# Designing a minibinder against MoaE

The target is the molybdenum cofactor biosynthesis protein MoaE from a Candidatus Bathyarchaeota archaeon.

Target sequence: MGVKRLHIKFSENLDELRSLIDKMKKKTDEIGTILIYVGVVRGRRGDERVLRLEFEADKKEMTRWMNEIVKDVKEKYRVIDIIVQHRSGSASVGENIMYVLVASKRRVEAFKALSEMIDRIKSESPMRRREMTECGLYRA

Starting binder sequence: NNEENVDVIEVEEVTIKAKSKEEVIADLKEFRKMVEKDEELSPEAREAHKKGVDEVIEEVEKLPKGKSFPLDTTFSSGLIIKIQMTPN

This is the structural model for those sequences.
């Protein structure tokens, strides 16, 4: 029996970043670098004021997809750990949308892994993202 | 459905390769105990994962003895169970 545990969360709330950093460091003393990406709801879409973003996904599809990309990237770049947390539901301007943390021995593989994680999340995600502005609802 | 957007997904994947249906069920029960003790899971995810394991045990119990089967089940809680039973 093989059990693989990935720290992936899709929820209305994100965990505290300090807690996530501490969780990574608690697992091993081999980490030399932790890179952190924070996605934030920006206040403008061109000249239009943004009010909020809305996120939804089929949960089984989201589960499989997130599991696959984390495993692929972690193995490809041989990083120590990847944490992904993404908001579901509604997020207002200035709120944090997403955390991606990459822990590795050295920074080069961490930058590559983080870059690919963000690119794949933005281009491949089964999540539906909608941006509500003062002028209407847009697919984000 | 707005309720689906408020639920928590916490991913755990278990892979079971076994030579009998009884071994598959034993491994599933062992994993269930690991989930029960898992302090990294939220209480809500822990309960949902245990329910998912129980559902898979029930499905495996219905399968014929001695006939190989794959089973690949994903739960909305983030639990993924992959089984390959191949008898001798």

Every structure and binding outcome here is a computed prediction, and none has been measured.

## The binder's opening loop and first strand

Problem: What happens when the binder's loop takes two edits, valine 6 to lysine and aspartate 7 to leucine?

Solution: The modelled interface deteriorates, and the starting design stays. Position 6 has no lasting contact either way. Asp7 grazes the target's Phe10, Ser11 and Lys59, whereas leucine grazes only Ser11. Such faint contacts do little to explain the loss.

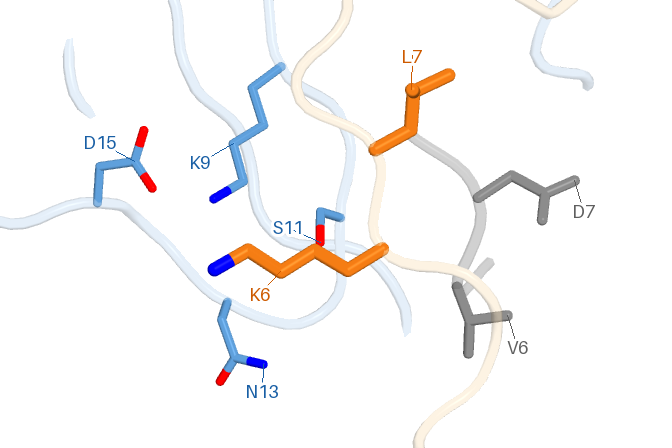
Valine 6 to lysine and aspartate 7 to leucine near target Lys9 and Ser11, with the old binder overlaid on the new pose, old side chains gray, new ones orange and target residues blue. These views use one predicted model apiece and draw its polar contacts as dashes; the text goes by what most predictions agree on, which may be fewer bonds.

Problem: How does a candidate fare with the strand edits glutamate 13 to tyrosine and isoleucine 80 to alanine?

Solution: It is predicted to bind far more weakly and is discarded, with no reliable placement on the target. Glu13 normally hydrogen-bonds to the target's Asn67 and forms a salt bridge with Lys71, while Ile80 rests against Thr63 and Asn67. Losing the charge, the hydrophobic bulk or both could be responsible.

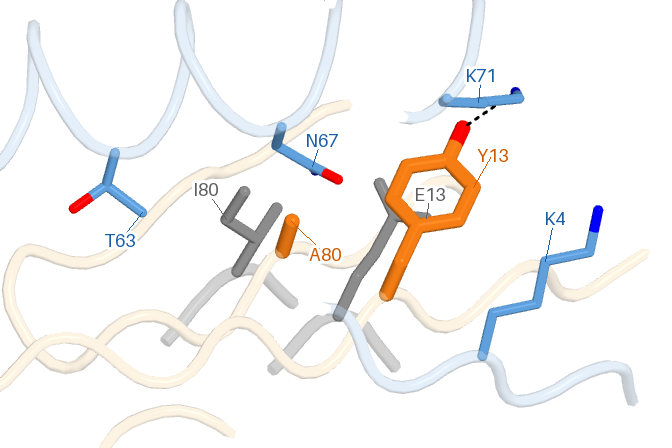
Glutamate 13 to tyrosine and isoleucine 80 to alanine, with target Lys4, Thr63, Asn67 and Lys71.

Problem: What does glutamate 10 to serine do, just before the binder's first strand?

Solution: The predicted effect is positive, making this the best design so far. Glu10 only brushes the target's Ile8. Serine forms a backbone hydrogen bond with that residue and packs against Arg5. The smaller side chain may let the two backbones draw together, extending their pairing.

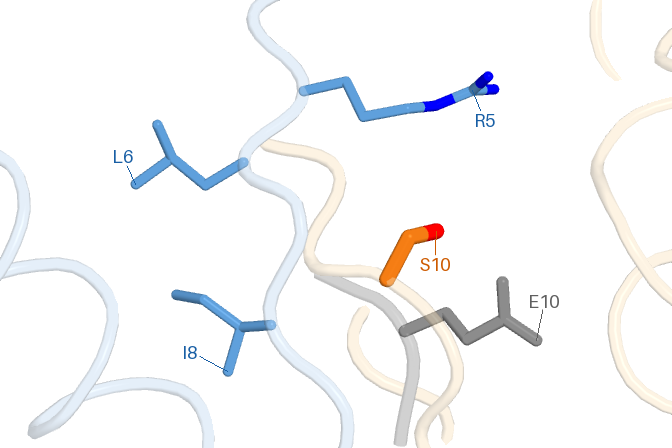
Glutamate 10 to serine, with target Arg5, Leu6 and Ile8.

Problem: With Ser10 in place, what follows from aspartate 7 to glutamate, plus the helix edits aspartate 27 to glutamine and histidine 49 to phenylalanine?

Solution: Together they are predicted to be deleterious, so none is kept. Glu7 retains aspartate's hydrogen bond to the target's Ser11 but approaches the like-charged Glu12. Gln27 still packs against the target's Met1 and adds a hydrogen bond to its backbone. Position 49 makes no steady contact, so Phe49 might act through the binder's fold. The cause remains unresolved.

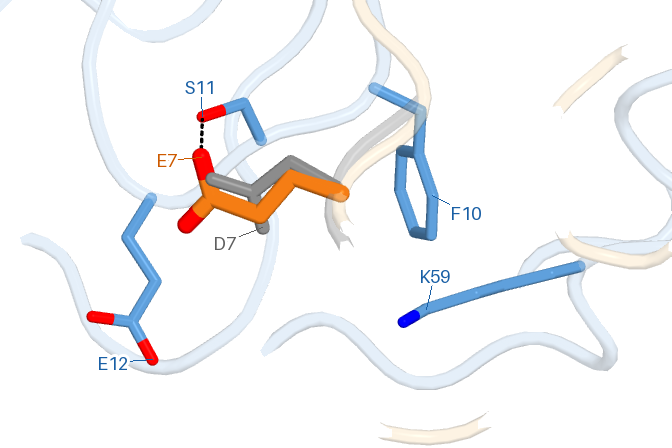
Aspartate 7 to glutamate, with target Phe10, Ser11, Glu12 and Lys59.

## Around the target's first residues

Problem: How does the binder respond to phenylalanine 31 to methionine in its first helix and aspartate 72 to asparagine in its second strand?

Solution: The modelled interface deteriorates sharply, leaving no trustworthy pose, and both edits are dropped. Phe31 had covered the target's hydrophobic Met1 and Val3, and Asp72 had paired with Arg64. A flexible methionine may cover that patch less well, and neutral asparagine cannot form a salt bridge.

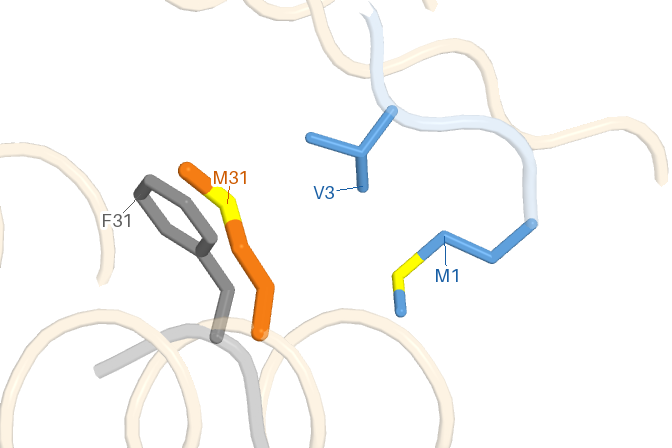
Phenylalanine 31 to methionine, with target Met1 and Val3.

Problem: What is the effect of shortening a binder loop residue, glutamate 40 to aspartate?

Solution: The edit is predicted to be neutral and is not adopted. Glutamate's salt bridge to the target's Arg5 disappears, as aspartate apparently falls short. That bridge seems dispensable, perhaps because the binder's Glu12 and Asp38 also offer Arg5 negative charge.

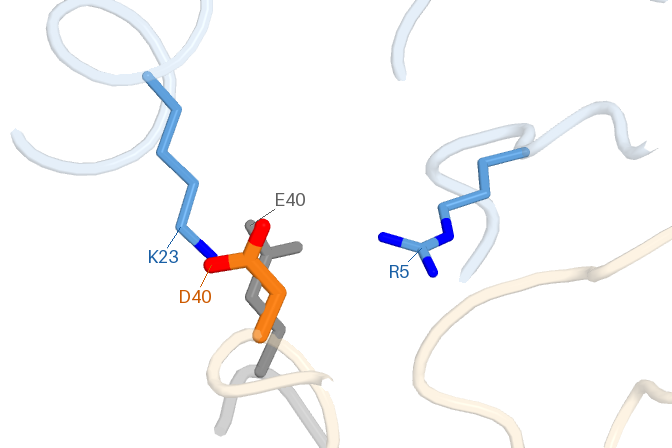
Glutamate 40 to aspartate, with target Arg5 and Lys23.

Problem: What about glutamate 12 to isoleucine, in the first strand, together with glutamate 40 to arginine?

Solution: Predicted binding is much weaker, and the candidate, which cannot be placed confidently, is set aside. Both glutamates had formed salt bridges with the target's Arg5. The edits remove them and put a positive charge nearby, so repulsion is a plausible cause.

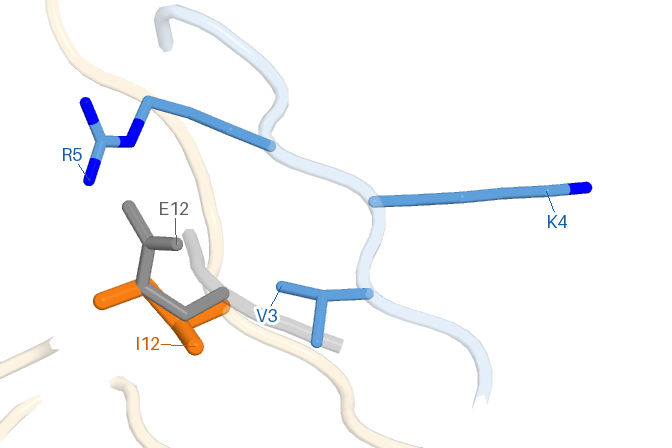
Glutamate 12 to isoleucine near target Val3, Lys4 and Arg5, with the candidate overlaid on the earlier pose.

## Along the paired backbones

Problem: What comes of three loop edits, aspartate 7 to glutamate, valine 8 to isoleucine and serine 76 to alanine?

Solution: The modelled interface improves, and all three carry forward. Glu7 keeps the hydrogen bond to the target's Ser11 and reaches the backbone of Glu12, despite their like charges. The binder's Ile8 preserves valine's backbone bond to Phe10 and its contact with Lys59, while adding packing against Phe10 and Thr63. Ala76 touches Lys59 as serine did. Longer reach at positions 7 and 8 may explain the gain, though neither edit is isolated.

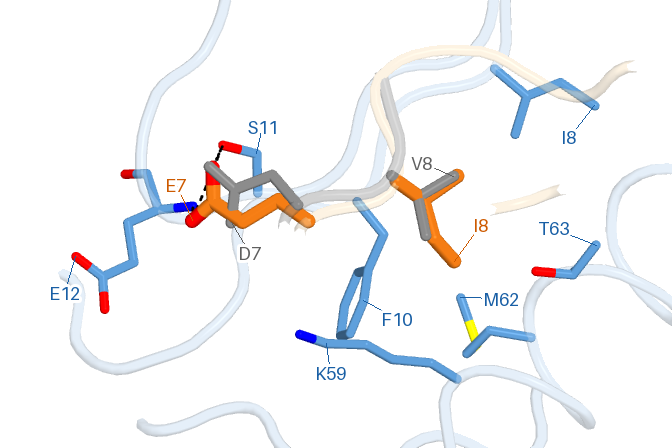
Valine 8 to isoleucine and aspartate 7 to glutamate, with target Phe10, Ser11, Glu12, Lys59 and Thr63.

Problem: How does this design fare with glutamate 7 to aspartate, threonine 15 to valine and glutamate 40 to threonine?

Solution: A negative effect is predicted, and the edits are left behind. Asp7 holds the target's Ser11 but loses the bond to Glu12's backbone. Val15 keeps the strand's backbone bond to Gly2, while Thr40 trades a salt bridge with Arg5 for a glancing touch. Since that bridge seemed expendable earlier, its loss alone is an unconvincing explanation.

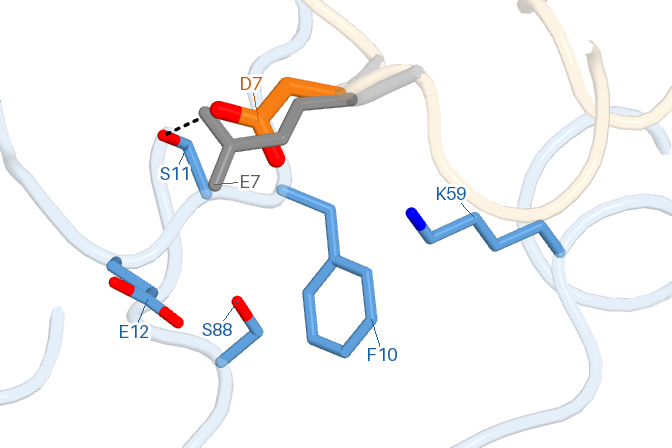
Glutamate 7 to aspartate, with target Phe10, Ser11, Glu12 and Lys59.

Problem: What if valine 11 to histidine and threonine 15 to leucine, both in the first strand, accompany alanine 76 to aspartate?

Solution: The combination is predicted to be strongly deleterious and is rejected, with no dependable pose. Val11 had bonded to the backbone of the target's Leu6 and nestled against Ile8, Thr63 and Asn67, where a bulkier, polar histidine may not fit. Leu15 could also disturb the pairing with Gly2, or Asp76 the packing against Lys59.

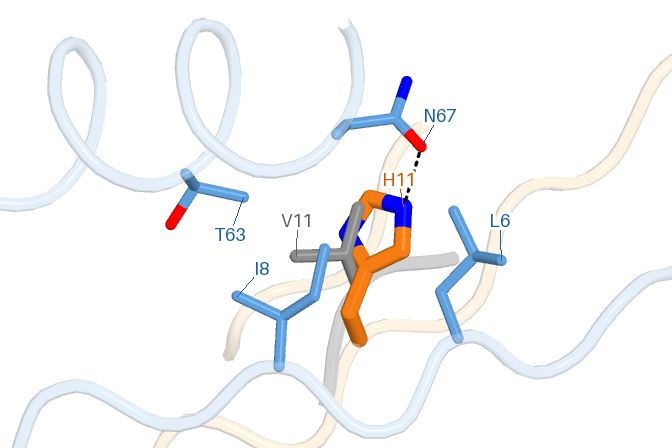
Valine 11 to histidine, with target Leu6, Ile8, Thr63 and Asn67.

Problem: What results from glutamate 3 to aspartate, near the binder's N-terminus, with glutamate 12 to isoleucine?

Solution: This candidate is predicted to bind more tightly and becomes the best design so far. Position 3 has no stable contact before or after. Ile12 gives up the salt bridge to the target's Arg5 but still packs against it, and the binder's Ser10 gains a hydrogen bond to that arginine. Isoleucine suits strands and may steady this one. Its acceptance here also casts suspicion on Arg40 in their earlier pairing.

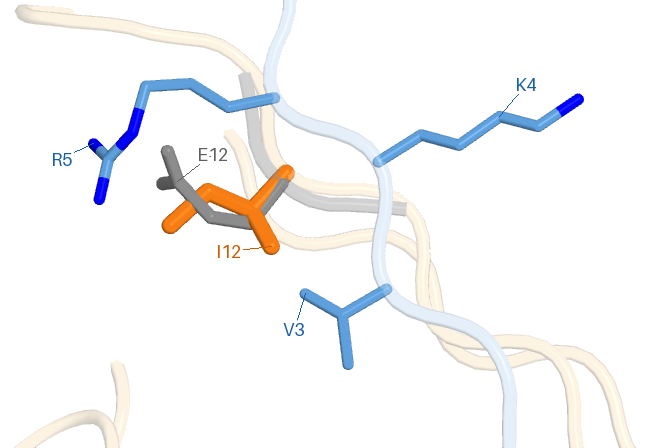
Glutamate 12 to isoleucine, with target Val3, Lys4 and Arg5.

## Facing the target's helix

Problem: What do alanine 76 to tyrosine and isoleucine 80 to arginine do to the binder's last loop and strand?

Solution: The predicted effect is strongly negative, no convincing complex emerges, and neither edit stays. Ala76 had rested against the target's Lys59, and Ile80 against Thr63 and Asn67. Tyrosine may crowd the first site, while arginine brings positive charge toward a helix already bearing Arg64 and Lys71.

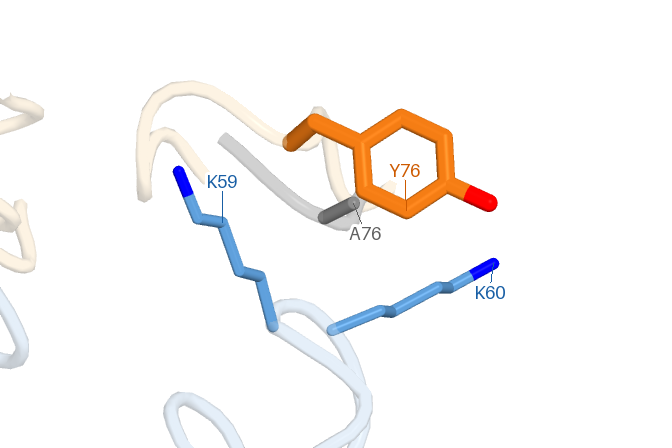
Alanine 76 to tyrosine, with target Lys59 and Lys60.

Problem: How does a candidate do with valine 11 to aspartate, phenylalanine 31 to leucine and glutamate 40 to arginine?

Solution: Its modelled interface deteriorates greatly, its position becomes uncertain, and it is dropped. Aspartate puts a charge where valine had packed against the target's Ile8, Thr63 and Asn67. Leucine offers Met1 and Val3 less surface than phenylalanine, and arginine may repel Arg5. Any of these could contribute.

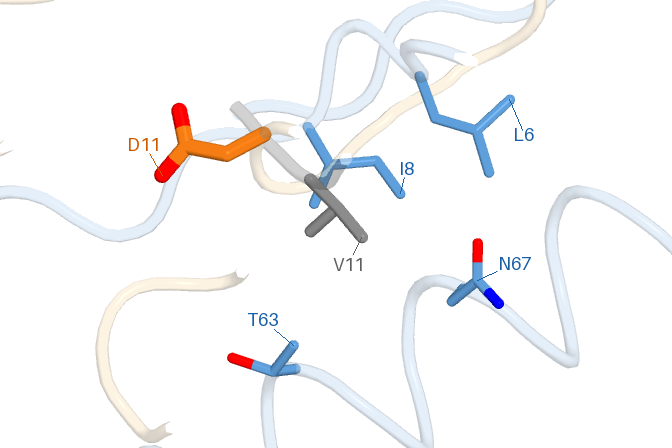
Valine 11 to aspartate near target Leu6, Ile8, Thr63 and Asn67, with the candidate overlaid on the earlier pose.

Problem: What follows from leucine 63 to lysine in a binder loop and threonine 74 to valine in the second strand?

Solution: Predicted binding is essentially unchanged, so the best design so far stands. The binder's position 63 makes no steady contact either way. Val74 keeps threonine's packing against the target's Lys60, Thr63 and Arg64 but lacks the hydroxyl that bonded to Arg64. The binder's Asp72 also loses its salt bridge there. Shape may matter more here than these polar links, which points toward Met31 in the earlier candidate carrying Asn72.

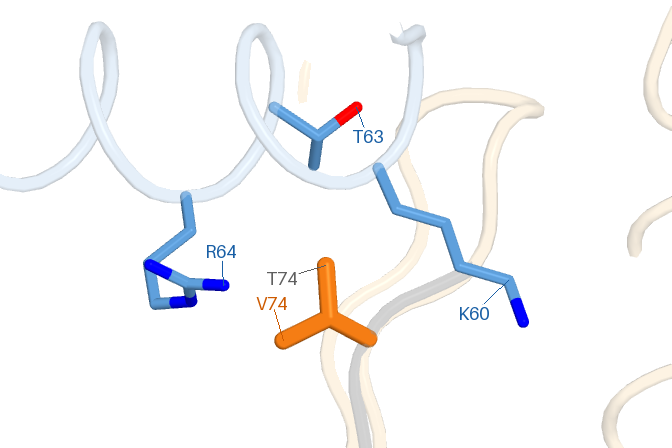
Threonine 74 to valine, with target Lys60, Thr63 and Arg64.

Problem: What is the effect of the strand edits threonine 15 to serine and glycine 78 to threonine?

Solution: Much weaker binding is predicted, without a credible pose, and both are discarded. Thr15 had paired with the target's Gly2 through its backbone, which serine could also do, though it favors strands less. Gly78 had just brushed Thr63, so an added side chain might clash there or strain the binder's fold.

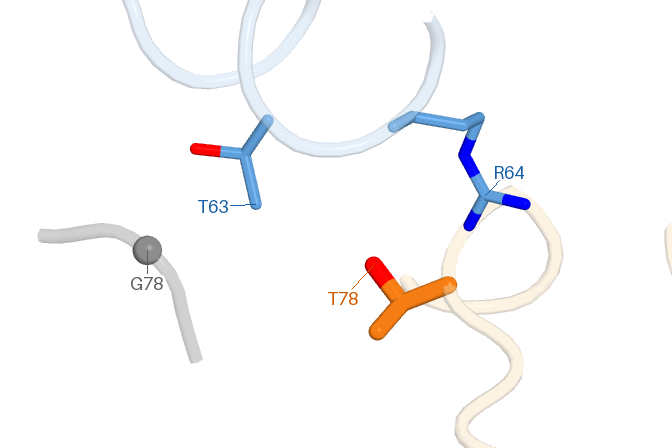
Glycine 78 to threonine near target Thr63 and Arg64, with the candidate overlaid on the earlier pose.

Problem: What does alanine 76 to serine do by itself?

Solution: The predicted effect is negligible, and alanine stays. Both small residues pack against the target's Lys59. This suggests that the earlier gain involving Ala76 came mainly from the accompanying edits at positions 7 and 8.

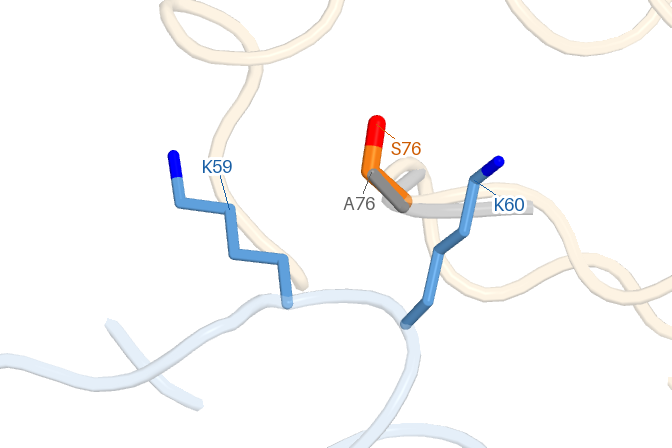
Alanine 76 to serine, with target Lys59 and Lys60.

## The whole interface

The best design overall carries Asp3, Glu7, Ile8, Ser10, Ile12 and Ala76. It has a confidently modelled interface and is predicted to bind far more tightly than the starting design.

Final binder sequence: NNDENVEIISVIEVTIKAKSKEEVIADLKEFRKMVEKDEELSPEAREAHKKGVDEVIEEVEKLPKGKSFPLDTTFASGLIIKIQMTPN

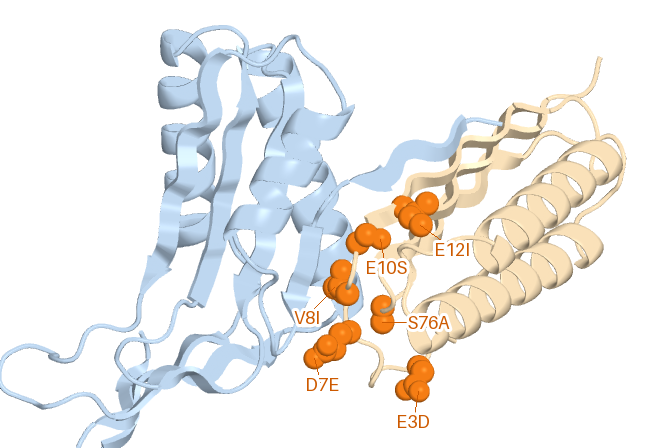
The final complex, with the target pale blue, the binder pale orange and side chains that differ from the start as orange spheres.

The predictions favor a binder whose backbone pairs with the target's N-terminal stretch from Gly2 to Phe10. Along that pairing, they favor a small serine at binder position 10 and, on evidence from combined edits, Glu7 and branched hydrophobic residues at 8 and 12.

They also favor keeping the binder's Phe31 over the target's Met1 and Val3, Val11 and Ile80 against Thr63 and Asn67, and Glu13 beside Lys71, although these were only replaced alongside other edits. Small residues appear to suit binder positions 76 and 78, while position 74 accepts threonine or valine. Individual salt bridges to the target's Arg5 and Arg64 look expendable. The changes to avoid, by inference, are new positive charge near those arginines, polar or charged replacements for Val11, and added bulk against the target's helix.